Substitutions in a minibinder against a rhodanese-like domain

The target was a rhodanese-like domain-containing protein from Paracoccaceae.

Target sequence: MRMAHGRRVSALGLAASSVLLATSRLHVQARTIWSAGEAYDALLADRARVIDIRSREDWLETGVGARIWPISMHEDRFLDRVFATKTLTRDRTVGLICATGGRSGSVMPALQRAGCDGYADISEGMLGSRRRTGWLAAGMPVVSLGAAITSLPEELS

Starting binder sequence: MEDFDFGDEDFNRLHRAFKRLFQYADDDEDDEEELERQMSKVFSLMAAVMSKPDPGEDESKEDVQKKQFRKDMLQIYMDELKKWFRRRRRRRRR

Modelled complex:
């Protein structure tokens, strides 16, 4: 399933995000948006963990970012795995990345509204757009899906 | 309603139901009534889950946060399903 190719979904997601921000402005004051380069720097410095919430088909098509855990919002146990990721990482930030920022941009306000701290949105995604570079075009490394799955902690499988 | 536990198992069950429903709808044309029955069941389950009062006693802050996030995620999935259903109905009216 190629979920990342919906350009009109991204536009609707942006409109919905604006409304959510307006209703949750008291909760949206911390810096929670990272570029791909900032995310990779944080991964190398062991200051973050990152989960790729795209579909399995998307992961097969592009690979998964190096040091990123494939945890799809479209598969079973997504919420269990999100919370387990935060538990495993303690003081580290958990970054979310999707294809172009639409899905992570919907999930981030939901986390913030629930009072769940310690997450960041890698809003440019894997693919980027006309105004955003994205993980791939920025030259950040990728690995095969098989390699990414092998690196998953047992708690997240 | 006693069969529903608002923990991770309830969410996973609903998530699988959403996934099956999307896959079922892609298979084809013949089962419009069955598709609408499955949609109605999903909507009814969502309404029941979303209307349940929050437990106010002896729950940790983390447990309350998880339950709120589960409800928000279910609403995100439901919104996607509604968009899909509206698009399918437009195609059928042609």
């Amino acid at each position: 399933m190629r979920m990342a190719h919906g350009r009109r979904v991204s536009a609707l997601g942006l409109a919905a995000s604006s409304v959510l921000l307006a209703t949750s402005r008291l909760h949206v004051q911390a810096r929670t948006i990272w570029s791909a380069g900032e995310a990779y720097d944080a991964l190398l410095a062991d200051r973050a963990r990152v989960i790729d919430i795209r579909s399995r088909e998307d992961w097969l098509e592009t690979g998964v970012g190096a040091r990123i855990w494939p945890i799809s919002m479209h598969e079973d146990r997504f919420l269990d795995r999100v919370f387990a990721t935060k538990t495993l990482t303690r003081d580290r930030t958990v970054g979310l990345i999707c294809a172009t920022g639409g899905r992570s941009g919907s999930v981030m306000p939901a986390l913030q509204r629930a009072g769940c701290d310690g997450y960041a949105d890698i809003s440019e995604g894997m693919l980027g757009s006309r105004r955003r570079t994205g993980w791939l075009a920025a030259g950040m490394p990728v690995v095969s899906l098989g390699a990414a799955i092998t690196s998953l902690p047992e708690e997240l499988s | 309603m006693e069969d529903f536990d608002f923990g991770d198992e309830d969410f996973n069950r609903l998530h699988r139901a959403f996934k099956r429903l999307f896959q079922y709808a892609d298979d084809d044309e013949d089962d419009e009534e069955e598709l609408e029955r499955q949609m109605s069941k999903v909507f009814s389950l969502m309404a029941a889950v979303m209307s349940k009062p929050d437990p106010g006693e002896d729950e940790s802050k983390e447990d309350v946060q998880k339950k709120q996030f589960r409800k928000d995620m279910l609403q995100i999935y439901m919104d996607e399903l509604k968009k899909w259903f509206r698009r399918r109905r437009r195609r059928r009216r042609r």

All structures and binding outcomes described here came from a model, and none was measured.

The first candidate combined R16Y in the binder's first helix with K66V and M73W in its third, and showed far poorer predicted binding. R16 had formed a salt bridge with target D76, K66 had rested on target F83, and M73 had lain against target F78 and V107. No reliable pose emerged, so lost charge and added bulk were both possible causes. The starting design remained the template.

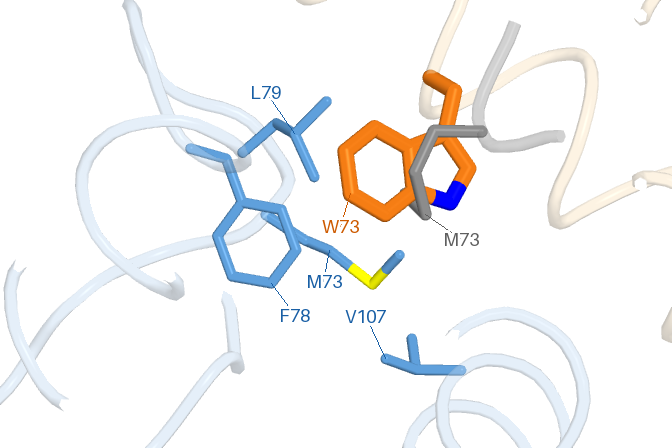
Binder M73W near target M73, F78, L79 and V107, with the old side chain gray, the new one orange and target residues blue. Only one of the repeated predictions is pictured each time, with dashes for its possible hydrogen bonds; the discussion ignores those that don't recur across predictions.

For the binder carrying D72F and M73I, predicted association was strongly disfavored, and the template stood. D72, on the third helix, had touched target A110 and paired with target R113, a salt bridge that phenylalanine cannot make. Isoleucine also put a shorter, branched side chain in place of the flexible methionine. The model could not place this candidate with confidence.

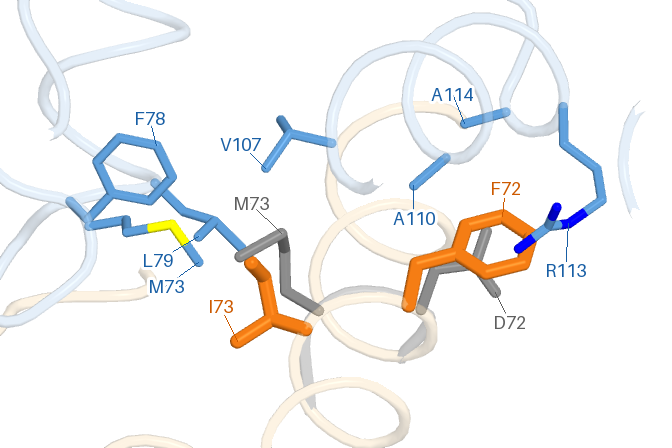
D72F and M73I laid onto the earlier pose, near target F78, V107, A110 and R113.

As a result of D72E and E80D, both in the third helix, predicted affinity was gained, and this candidate became the template. The pose shifted. E72 kept the contact with target A110 and the salt bridge to target R113, and now also lay along that arginine, plausibly thanks to its extra methylene. Binder E80 had lacked a steady partner, whereas D80 paired with target R103. Either acid could have supplied the gain.

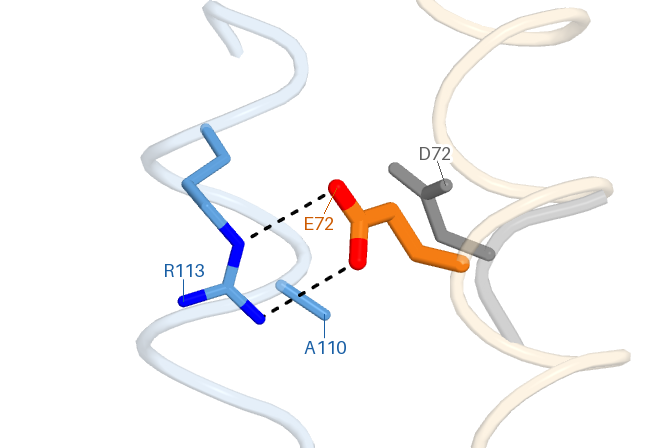
D72E beside target A110 and R113, with the old binder laid onto the new pose.

For the R16H and F69M variant, computed affinity held steady, and the template was kept. Histidine only grazed target D76, on which the arginine had rested. F69 had occupied a hydrophobic patch formed by target L79, F83, V107, A110 and L111. Methionine covered most of it, trading V107 for A114, which suggested that a flexible nonpolar side chain could stand in for the ring.

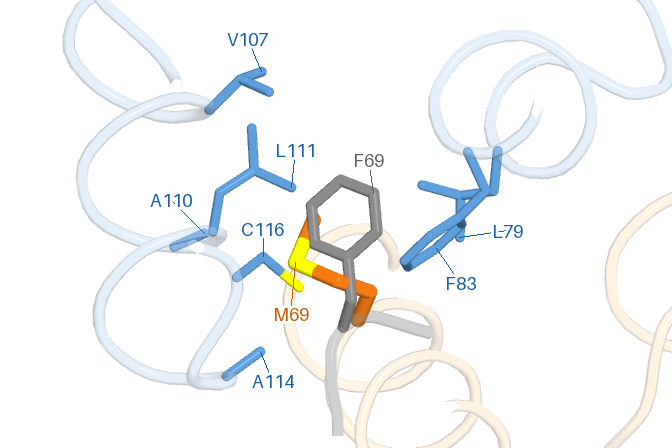
F69M among target L79, F83, V107, A110, L111 and A114.

The combination of Q65N, E72D and M73Y was unfavorable for predicted binding and was dropped. In the third helix, N65 preserved the glutamine's hydrogen bond to the backbone of target G115, but the shorter D72 lost the salt bridge to target R113. Y73 retained the methionine's contacts with target F78, L79 and V107 and added target M73, which binder Y77 stopped resting on. The broken salt bridge was a plausible cause, though not an isolated one.

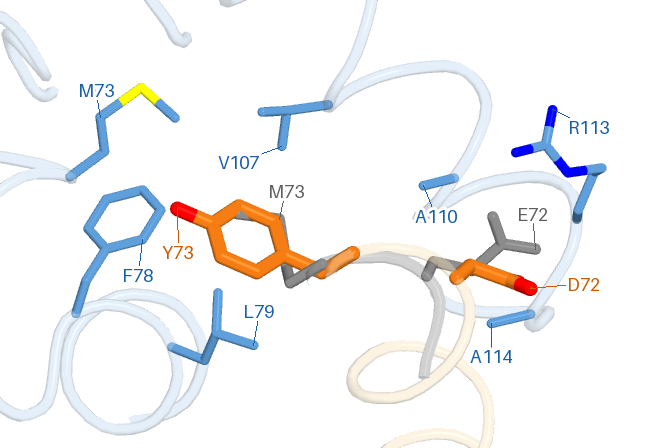
M73Y and E72D near target M73, F78, L79, V107 and R113.

With E72A and Y77L, modelled binding was much weaker than the template's, and neither was retained. Alanine still touched target A110 and R113 but offered no charge. Y77, further along the third helix, had leaned on target M73 and hydrogen-bonded to its backbone, while leucine found no lasting contact. The pose moved, pulling binder Q65 off target G115 and binder M73 off target F78.

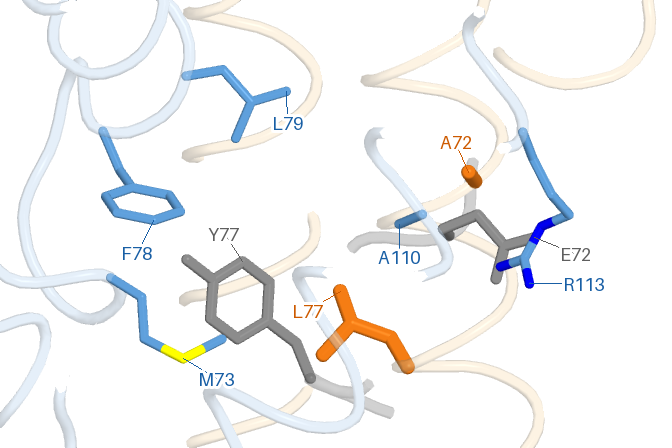
E72A and Y77L near target M73, A110 and R113.

The F11H and Q68M variant showed essentially unchanged predicted binding, so the template stayed. In the first helix, histidine gave up the contact F11 had made with target L79. In the third, methionine sat on target A114 just as glutamine had. Neither position appeared very demanding, unless the effects cancelled.

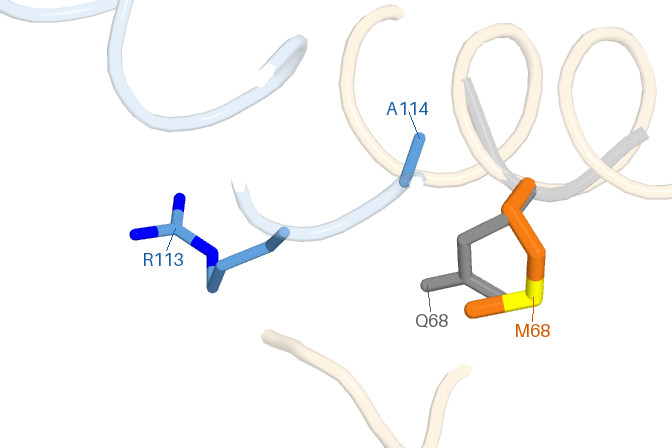
Q68M beside target R113 and A114.

For the binder carrying D8Y and Q65S, computed association was on par with the template, which was kept. Tyrosine removed an acid that had sat close to target D80, but made no steady contact itself. Serine gave up the glutamine's contacts with target loop residues G115 and C116 and hydrogen-bonded to the backbone of target A114 instead. Relieving the like-charge pairing brought no net benefit in this combination.

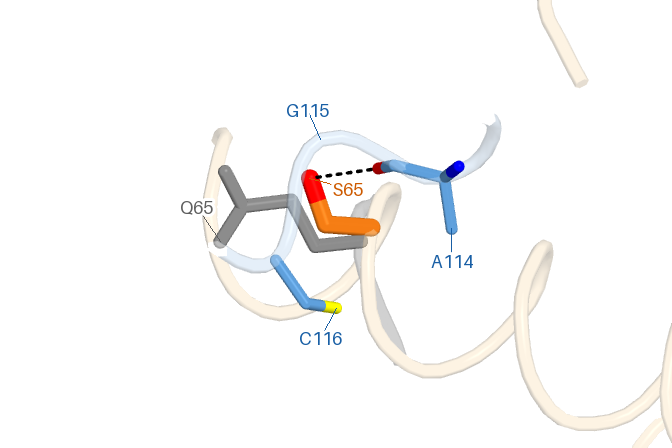
Q65S beside target A114, G115 and C116.

With E57Q, Q65K and K66M, predicted affinity was gained, and all three entered the template. Position 57, in a binder loop, made no steady contact before or after. K65 lacked the glutamine's backbone hydrogen bond in this model but extended from target G115 and C116 onto F83. M66 kept the lysine's contact with target F83 and added L79, and binder F69 reached target V82, while Y77 slipped away from target M73. Fuller coverage of the hydrophobic helix face probably helped, though individual contributions were not separable.

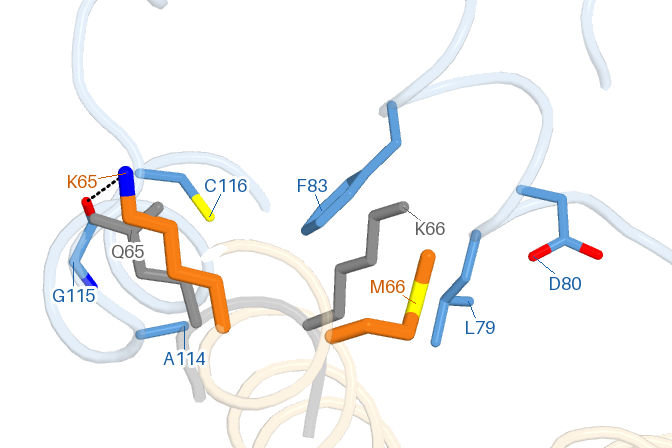
Q65K and K66M near target L79, F83, G115 and C116.

For the H15Q and S44A variant, modelled affinity held steady, and the template was unchanged. H15, in the first helix, had rested on target H74 and hydrogen-bonded to the backbone of target M73. Glutamine did both and also engaged target E75 in the same loop. Position 44, in the second helix, had no steady target contact either way. Binder Y77 regained target M73 while F69 lost target A110, and the rearrangement brought no net advantage.

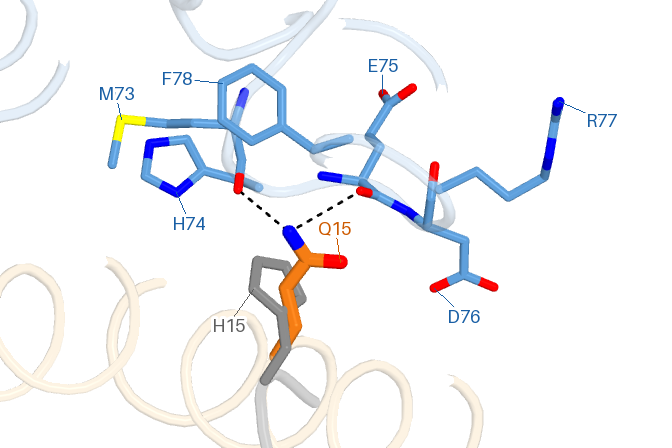
H15Q along the target segment from M73 to F78.

The pairing of R70Y and E72R was highly unfavorable for predicted binding and was discarded. R70, in the third helix, had lain against target L79, and E72 had paired with target R113. No dependable pose was obtained, but an arginine at 72 would be expected to repel the residue that glutamate attracted. The tyrosine's share was unknown.

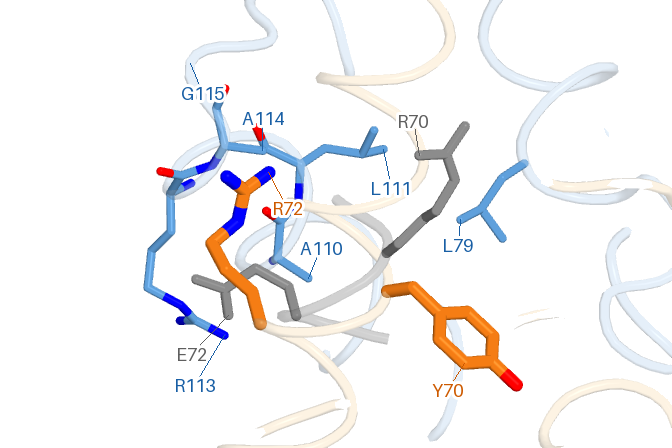
E72R and R70Y laid onto the earlier pose, near target L79, A110 and R113.

With E72S and I76K, computed binding was far weaker than that of the template, which stayed in place. Serine removed the charge facing target R113. One helical turn along, I76 had covered target S106 and V107, and lysine would bring a positive charge to that uncharged spot, near target R103. Both explanations were inferences, since the complex could not be modelled confidently.

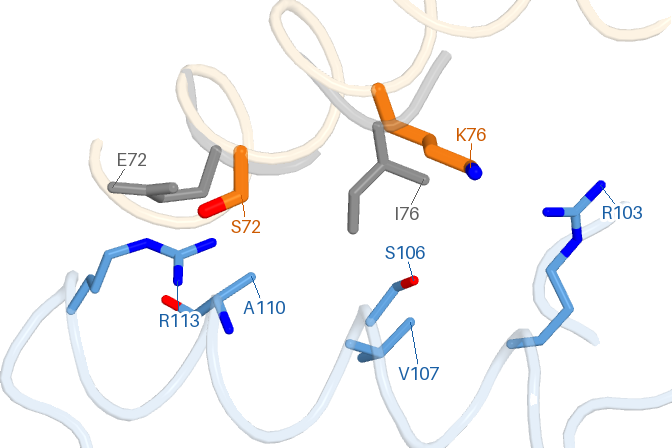
E72S and I76K laid onto the earlier pose, near target R103, S106, V107 and R113.

The K65I, E72D and I76Y variant showed much poorer predicted binding and was set aside. It yielded no trustworthy pose. Isoleucine may have lacked the lysine's reach across target F83, G115 and C116, and tyrosine may have been too bulky over target S106 and V107. Aspartate at 72 had served in the starting design, but had already missed target R113 in another candidate.

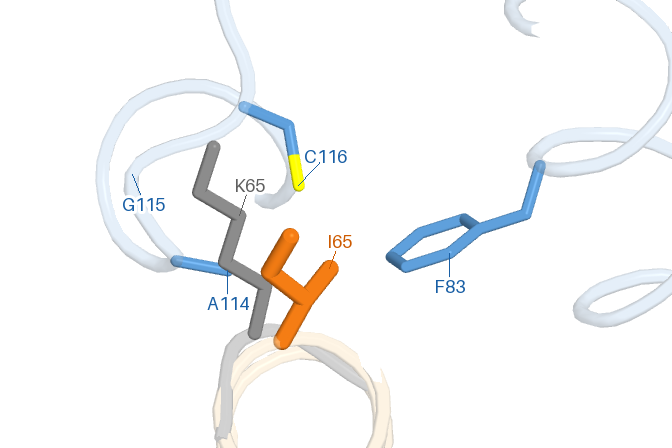
K65I laid onto the earlier pose, near target F83, G115 and C116.

For the binder carrying N12L and E72R, modelled association was heavily disfavored, leaving the template as it was. Again the binder found no convincing placement. N12, in the first helix, had only brushed target R77, so charge reversal opposite target R113 was the likelier culprit, consistent with the earlier E72R candidate.

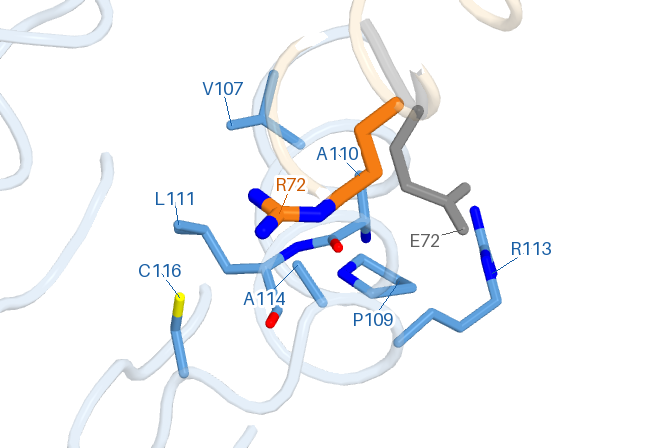
E72R laid onto the earlier pose, near target A110, R113 and A114.

As a result of D8E and Y77W, predicted affinity rose, and this candidate became the template. The contacts did not explain why. E8 remained close to the like-charged target D80, and W77 had no steady partner where tyrosine had just skimmed target M73. Binder F69 even lost target A110, and binder M73 lost target V107.

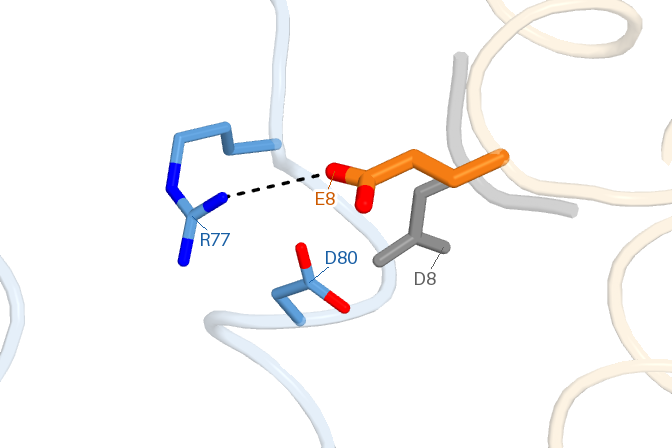
D8E beside target R77 and D80.

For the H15Q and W77Y variant, computed affinity declined, and the template was retained. Yet Q15 added backbone hydrogen bonds to target M73 and E75, Y77 recovered its hydrogen bond and packing with target M73, and binder K83 moved away from the like-charged target R103. These contacts did not account for the decline. Since H15Q had been tolerated earlier, losing the tryptophan was the more likely cause.

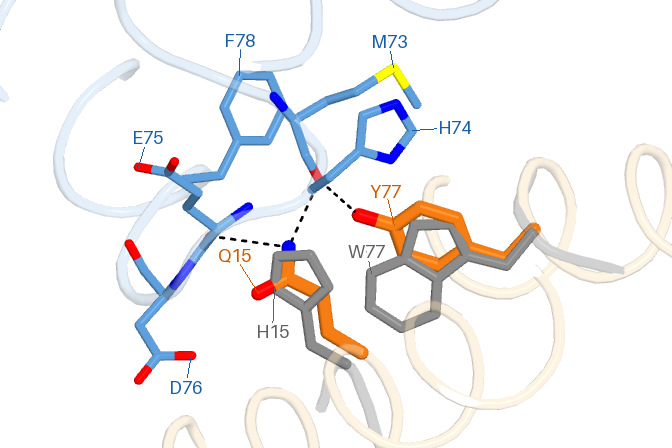
H15Q and W77Y near target M73, H74 and E75, with the old binder laid onto the new pose.

The combination of N12K and H15Q was neutral for predicted binding and was not adopted. K12 made only glancing contact with target D76, where asparagine had had no steady partner. Q15 exchanged the histidine's packing on target H74 for a hydrogen bond to the backbone of target E75. Tolerance of glutamine here, with W77 present, supported the idea that the tryptophan mattered.

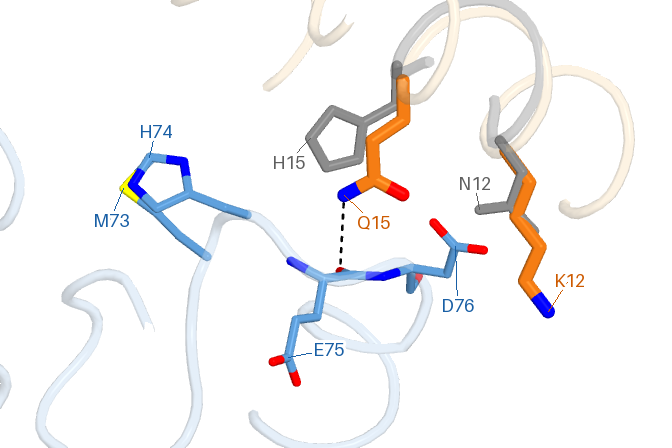
H15Q and N12K near target H74, E75 and D76.

With F11I, E62Q and I76M, modelled binding was far weaker than the template's, and the candidate was rejected. I11 still touched target L79, but Q62 only brushed target F83 and T87, whereas E62, in the third helix, had rested on F83. M76 kept target S106 but lost V107, and binder M73 came off target F78. New backbone hydrogen bonds from binder N12 and H15 did not compensate. Looser hydrophobic packing was a plausible cause, though no single substitution could be blamed.

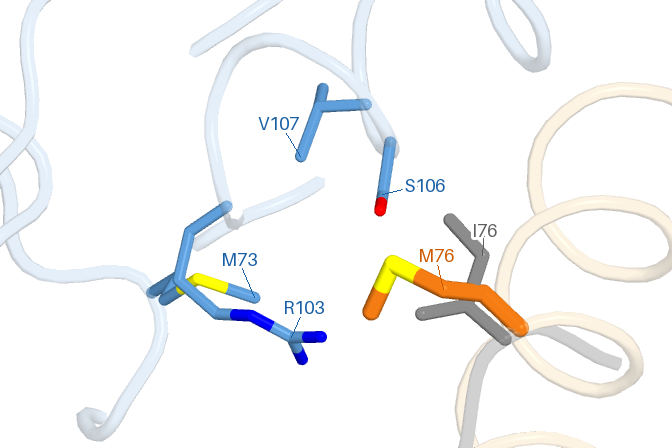
I76M near target S106 and V107, with the old binder laid onto the new pose.

The best design overall carried D8E, E57Q, Q65K, K66M, D72E, Y77W and E80D. It had a confidently modelled interface and was predicted to bind far better than the starting design.

Final binder sequence: MEDFDFGEEDFNRLHRAFKRLFQYADDDEDDEEELERQMSKVFSLMAAVMSKPDPGQDESKEDVKMKQFRKEMLQIWMDDLKKWFRRRRRRRRR

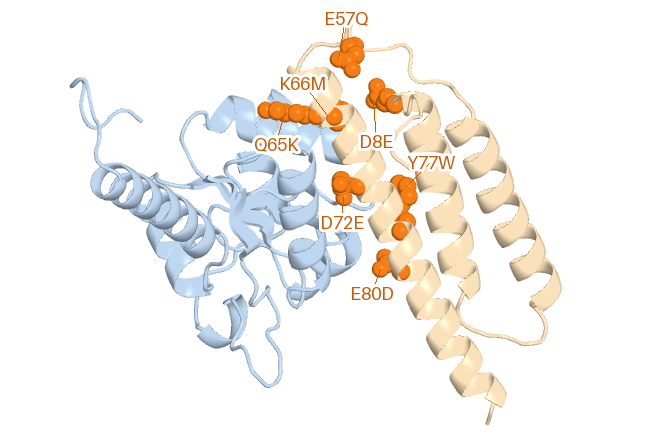
The final complex, with the target pale blue, the binder pale orange and side chains that differ from the start shown as orange spheres.

The predictions favored a binder whose third helix laid nonpolar side chains across the target's helical surface: M66 on target L79 and F83, F69 or possibly methionine among target L79, V82, F83, V107 and L111, M73 on target F78 and L79, and I76 on target S106 and V107. A long side chain at 65, here lysine, extended that coverage to target G115 and C116. Beside this patch they favored acids facing the target's arginines, with E72 opposite R113 and D80 opposite R103. Tryptophan appeared preferable to tyrosine at 77, for no evident structural reason. The first helix, contacting target H74, D76 and L79, seemed more permissive, and extra backbone hydrogen bonds there brought no clear predicted gain.

The changes to avoid were shortening, neutralizing or reversing the acid at 72, putting an aromatic or branched residue at 73, and replacing I76 with lysine, tyrosine or methionine. Each was tested only alongside other substitutions, so the case against them rested on recurring predicted losses at those positions.